The target is the Arm DNA-binding domain-containing protein from Sutterella.

Target sequence: MSKNLSTRKIAALRPREKRYTVTDSHGLTLRVYPSGVKSWCLRISYGGRVTDLSLGRWPEVSLMQARQLARRNRQAPEGVDRRRHPLHPCR

Starting binder sequence: SDLMYTLKVYMKTLQKLLSGDDAKKAKKFAKKATSATSKKSLINALKKARKFLRAFKKKLKKKKKKSPREDEQIESADDLEAIIDLIIEAASQ

Computed backbone of the complex, before any changes:
Amino acid sequence: MSKNLSTRKIAALRPREKRYTVTDSHGLTLRVYPSGVKSWCLRISYGGRVTDLSLGRWPEVSLMQARQLARRNRQAPEGVDRRRHPLHPCR
Amino acid sequence: SDLMYTLKVYMKTLQKLLSGDDAKKAKKFAKKATSATSKKSLINALKKARKFLRAFKKKLKKKKKKSPREDEQIESADDLEAIIDLIIEAASQ
Repeated sequence: MSKNLSTRKIAALRPREKRYTVTDSHGLTLRVYPSGVKSWCLRISYGGRVTDLSLGRWPEVSLMQARQLARRNRQAPEGVDRRRHPLHPCR
Repeated sequence: SDLMYTLKVYMKTLQKLLSGDDAKKAKKFAKKATSATSKKSLINALKKARKFLRAFKKKLKKKKKKSPREDEQIESADDLEAIIDLIIEAASQ
């Protein structure tokens, strides 16, 4: 699958009047809020249910780190490694 | 303004991946950039940091086989260079 984001592109994203999202790959998205906050979100499907999980904020969580977290969370079924990365719904 | 905060975060990320002389050099360049008091001194400090990053990546890319950690170092250095470029571009307008 193709990866759409780069650190240069993320840094250049400007806030808009409404929250918007930019997709990277494999369910990983970046949400850009009117305040300028940029938050990582991962869409996970478990047993036919879909959950959007927060992976933290850019730049504290880098693009590289967000991709690593996304891979880890896609491979680890519900609750397997929660202690490292608490799961929070995206809002 | 947010670019300078982003720069500090990415410099710290790279410093955590480095050791020895490379870590000392990265810390030195980060200190110069964050303590700059004018646009000219900031741009000069960032250009020196960029030169270090390019030389560091060149050294690693000469290796026939790189460890996962060395791949992370190259990727982190690429990201930091991209932020540096954006700051230099913004400061030059």

All structures and outcomes here are computed predictions of binding, not measurements.

What happens when the binder changes from E to D at position 75, in helix 4? Predicted affinity is lower. E75 rests against target M64, and aspartate, one carbon shorter, may reach it less well. The variant has no reliable placement on the target, so its contacts cannot confirm this.

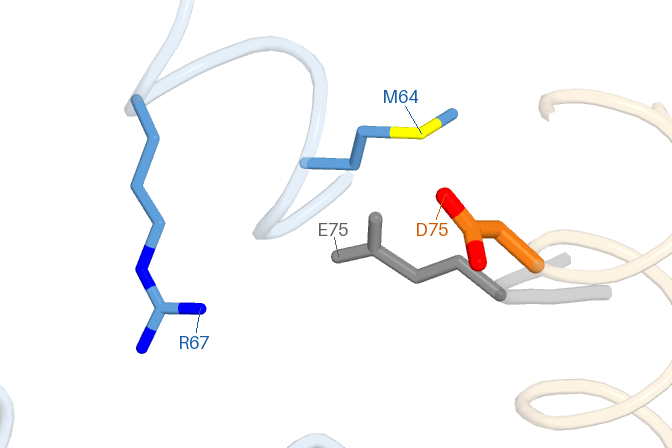
E to D at position 75 beside target M64 and R67, with the old side chain gray, the new one orange and target residues blue. In every panel, a dashed line is a polar contact in that particular model; the text counts only contacts that most of the models share.

How does T to D at position 6, in helix 1, fare? It brings a large predicted loss. Binder T6 lies against target W58 and P59, largely nonpolar neighbors for a new charge, but the variant's position is too uncertain to establish a cause.

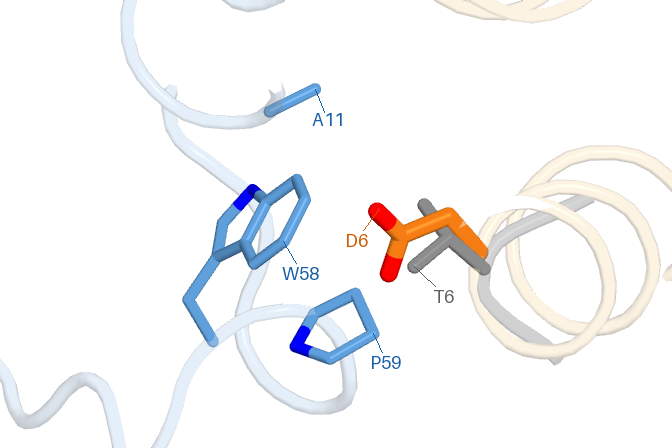
T to D at position 6, overlaid on the earlier pose, with target A11, W58 and P59.

What does D to N at position 79, in helix 4, do? This variant is predicted to bind worse, and its placement is uncertain. Binder D79 touches and hydrogen-bonds to target T7. Asparagine is similar in size but neutral, so the charged carboxylate may be the stronger hydrogen-bond acceptor here.

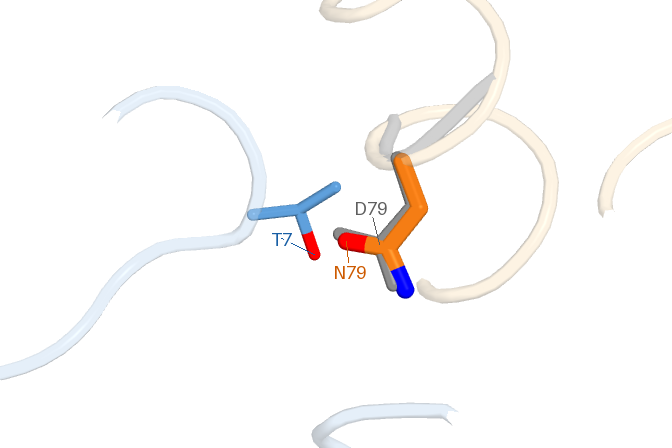
D to N at position 79, overlaid on the earlier pose, with target T7.

What if T to D at position 6 comes with L to V at position 86, in helix 4? The pair outperforms the starting design in silico and becomes the parent sequence. Binder D6 keeps contact with target W58 but not P59, while V86, like the leucine before it, touches target R8. Binder L3 now meets target A11, and binder A82 meets T7 and R8. Meanwhile, binder Y10 loses target T7 and S62, and binder E72 loses its hydrogen bond to target Q68.

Since D6 alone is unfavorable, valine makes the difference in this background, perhaps because its smaller bulk lets the helices settle differently. Valine is not tested without D6.

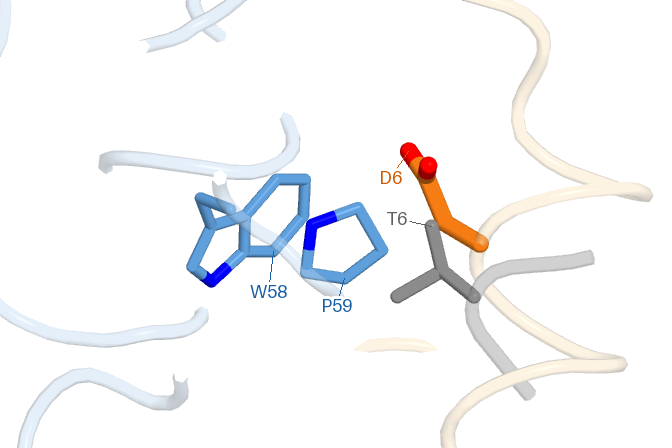
T to D at position 6, with target W58 and P59.

What follows from E to Y at position 72, in helix 4? The result is a predicted gain, and Y72 joins the parent sequence. The glutamate only grazes target M64, whereas tyrosine rests against it and hydrogen-bonds to target Q65. Binder Y10 also regains target S62. An aromatic ring plausibly covers methionine's nonpolar side chain better than a carboxylate does.

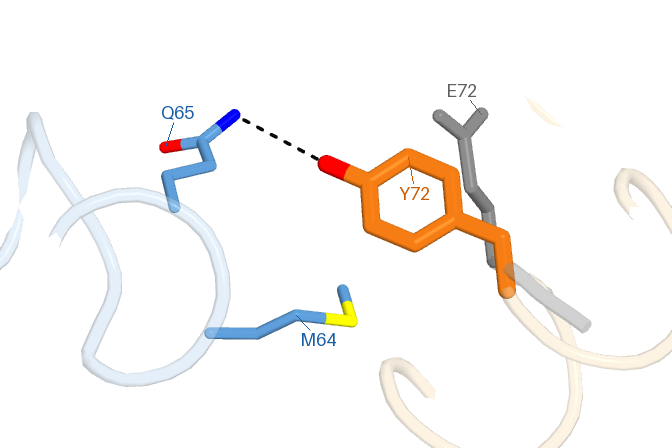
E to Y at position 72, with target M64 and Q65.

How do Y to N at position 10 and A to L at position 82 fare together? Predicted affinity is much lower, and the binder cannot be placed reliably. In the parent sequence, Y10 hydrogen-bonds to target W58 and lies against W58, P59 and S62, while A82 sits against target R8. Asparagine may cover too little surface, or leucine may crowd a tight spot; this trial cannot separate the two.

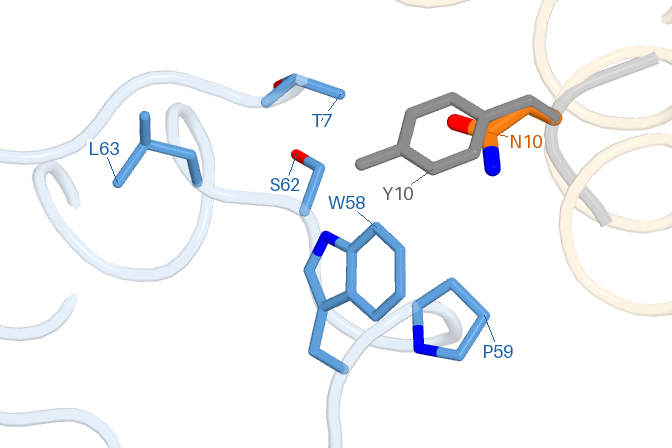
Y to N at position 10, overlaid on the earlier pose, with target T7, W58, P59, S62 and L63.

What about D to H at position 6 with E to G at position 89? The variant is far inferior by the score, with no dependable binding geometry. Histidine puts a larger ring where binder D6 touches target W58 and P59. Glycine removes binder E89's salt bridge to target R8 and tends to destabilize helices. Either change could be responsible.

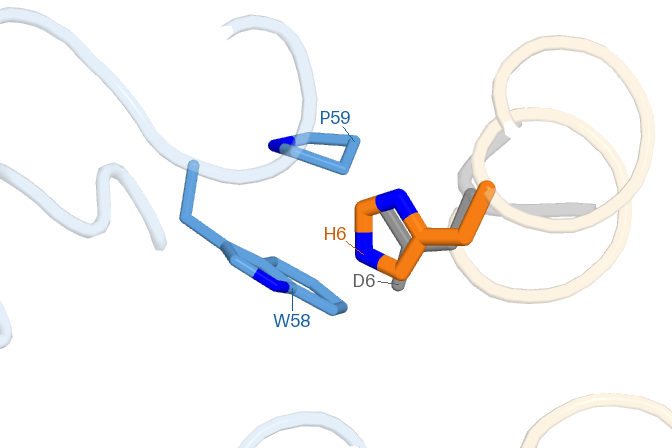
D to H at position 6, with target W58 and P59.

What comes of E to R at position 75 with A to G at position 82? Together they produce a large predicted loss and an uncertain placement. Arginine reverses the binder's charge beside target M64, while glycine removes the methyl group that meets target R8 and may loosen helix 4. Their separate effects are unknown.

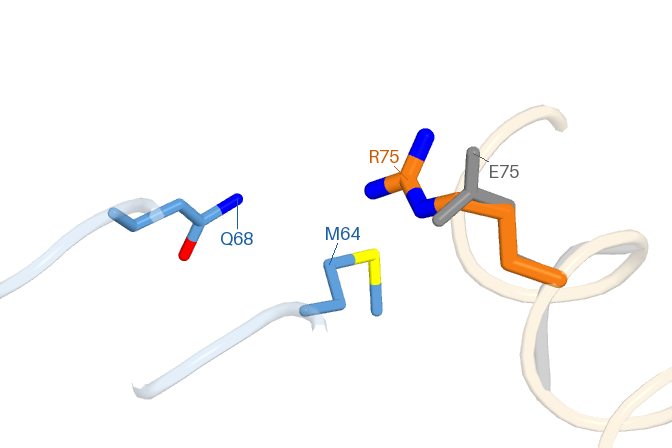
E to R at position 75, overlaid on the earlier pose, with target M64 and Q68.

How does the binder respond to Y to H at position 5, in helix 1? It underperforms the parent sequence in silico. Histidine keeps the contact with target P59 and a hydrogen bond to E60, but no longer lies against E60 as tyrosine does. The larger ring's coverage therefore seems to matter beyond the hydrogen bond.

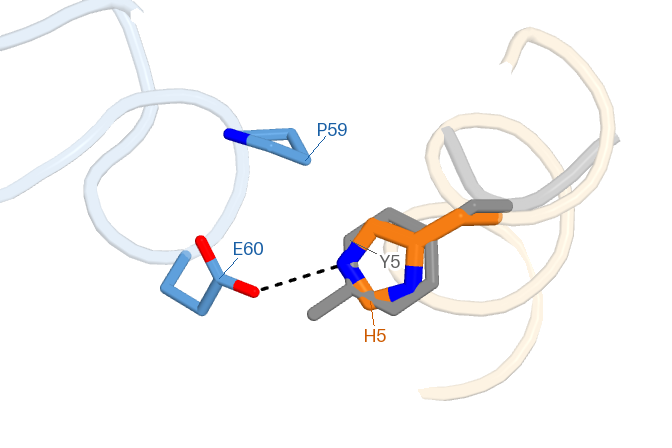
Y to H at position 5, with target P59 and E60.

What happens with T to K at position 13 and A to E at position 90? Predicted affinity is higher, and both changes enter the parent sequence. Neither original residue touches the target consistently. Binder K13, in helix 1, now lies along target E60 and hydrogen-bonds to its backbone and to Q65. Binder E90, in helix 4, forms a salt bridge with target R14, and binder V86 gains contact with target A12. Longer, charged side chains appear to reach unused partners, though neither change can take the credit alone.

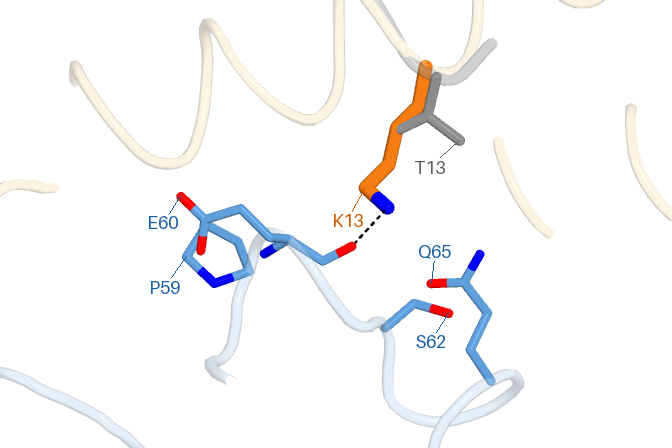
T to K at position 13, with target P59, E60, S62 and Q65.

How does D to Y at position 2, in a loop, fare with E to D at position 75? The pair is predicted to bind much worse. Binder Y2 reaches target R14, where the aspartate has no lasting contact, and binder D75 still touches target M64. However, binder Y10 loses its hydrogen bond to target W58. Since D75 is already unfavorable alone in the first trial, tyrosine need not be the cause.

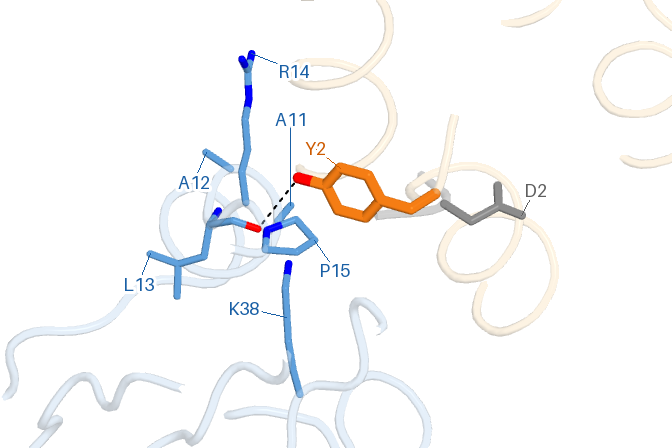
D to Y at position 2, with target A11, A12, L13, R14, P15 and K38.

And if D to Y at position 2 accompanies I to V at position 84? This also gives a large predicted loss. Binder Y2 now touches target P15, while position 84 has no consistent contact with either residue. Binder L3 loses target A11, binder V86 loses target R8, and the hydrogen bond from binder Y10 to target W58 disappears. That bond is missing in both Y2 variants, suggesting that the new ring may disturb helix 1, although it is never tested alone.

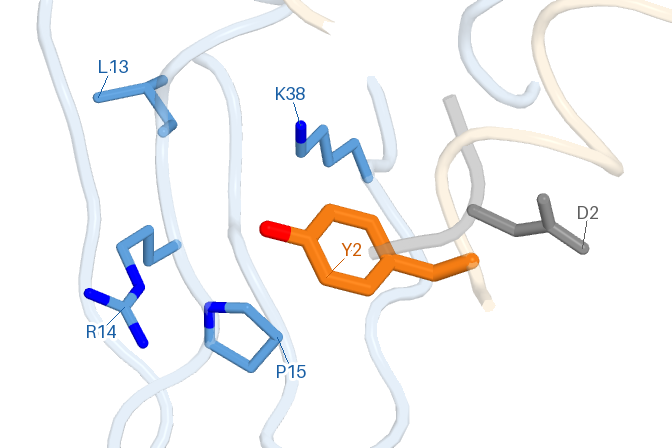
D to Y at position 2, with target L13, R14, P15 and K38.

What is the effect of D to T at position 79? The variant is far inferior by the score. Threonine touches target T7 and W58 but lacks aspartate's hydrogen bond to T7. Binder V9 gains target E60 and binder Y72 bonds to target Q65, yet binder L3 loses target A11, and binder Y5 loses target P59 and its bond to E60. Together with the asparagine result, this suggests that the carboxylate helps position the binder.

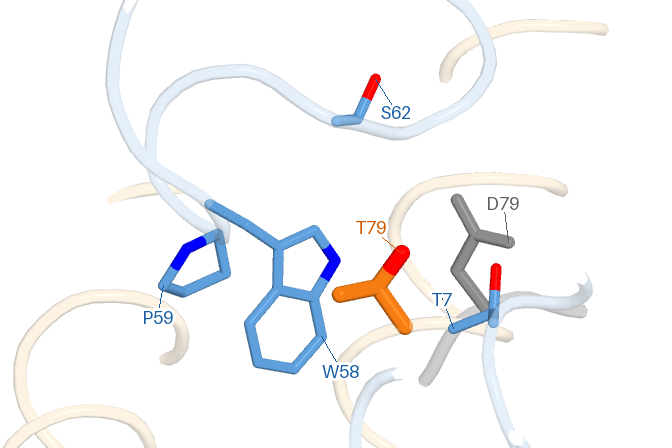
D to T at position 79, with target T7, W58, P59 and S62.

What does K to A at position 32, in helix 2, do alongside E to D at position 75? Predicted affinity falls sharply. Binder position 32 makes no lasting target contact before or after, and position 75 keeps target M64, so the contacts leave the loss unexplained.

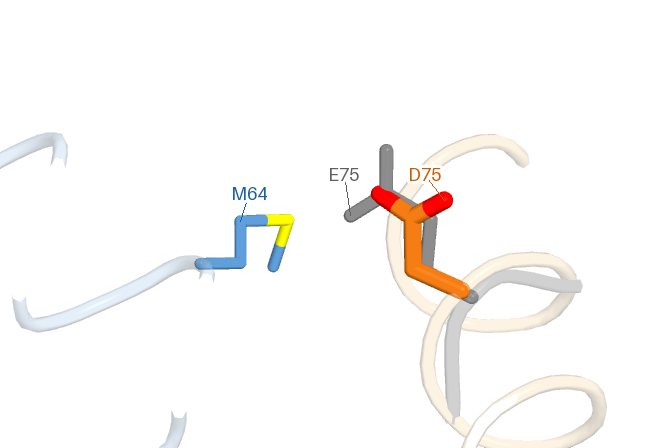
E to D at position 75, with target M64.

How does E to D at position 75 fare alone in the current parent sequence? It underperforms by a wide margin in silico. Binder D75 still touches target M64, but binder V86 loses target A11. The shorter side chain may subtly shift helix 4, and this change alone could account for the preceding result.

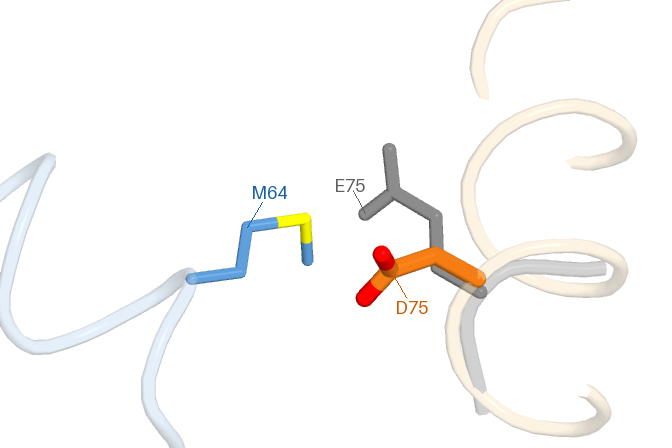
E to D at position 75, with target M64.

What if E to D at position 75 is paired with E to L at position 81? The predicted loss is large, and the binder's placement is unreliable. Binder E81 has no consistent target contact, and leucine there does not make up for shortening the side chain beside target M64.

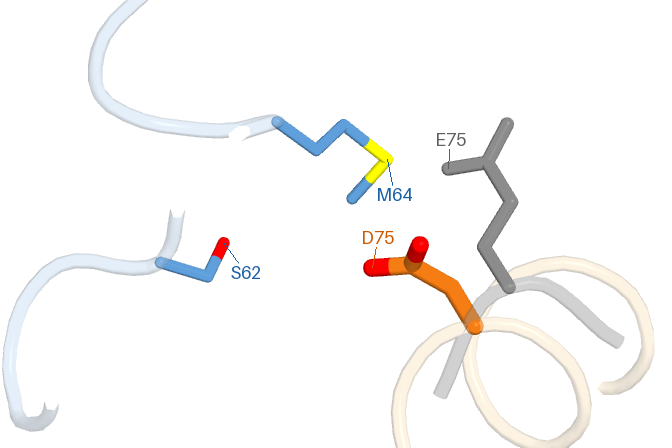
E to D at position 75, with target S62 and M64.

The best design carries T to D at position 6, T to K at position 13, E to Y at position 72, L to V at position 86 and A to E at position 90. It is predicted to bind much better than the starting design, with a confidently modelled interface.

Final binder sequence: SDLMYDLKVYMKKLQKLLSGDDAKKAKKFAKKATSATSKKSLINALKKARKFLRAFKKKLKKKKKKSPREDYQIESADDLEAIIDVIIEEASQ

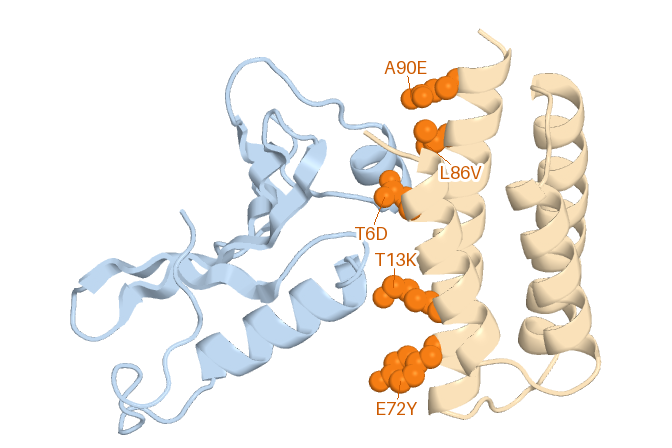
The final complex, with the target pale blue, the binder pale orange and side chains that differ from the start as orange spheres.

The predictions favor a binder that engages this target through helices 1 and 4. On helix 1, aromatic Y5 and Y10, supported by D6 and V9, cover target W58, P59 and E60, while the long K13 reaches target E60 and Q65. On helix 4, they favor an aromatic ring at position 72 and a full-length glutamate at 75 against target M64, with aspartate at 79 bonded to target T7. Compact A82 and V86 fit the target helix running from T7 to A12. Acidic D85 and E89 pair with target R8, and E90 with target R14.

The predictions disfavor aspartate at binder position 75, asparagine or threonine at 79, histidine at 5, and aspartate at 6 while leucine remains at 86. Evidence against tyrosine at 2, replacing Y10, A82 or E89, or putting histidine at 6 or arginine at 75 comes only from paired changes. A new contact is worth checking against what it costs elsewhere in the interface.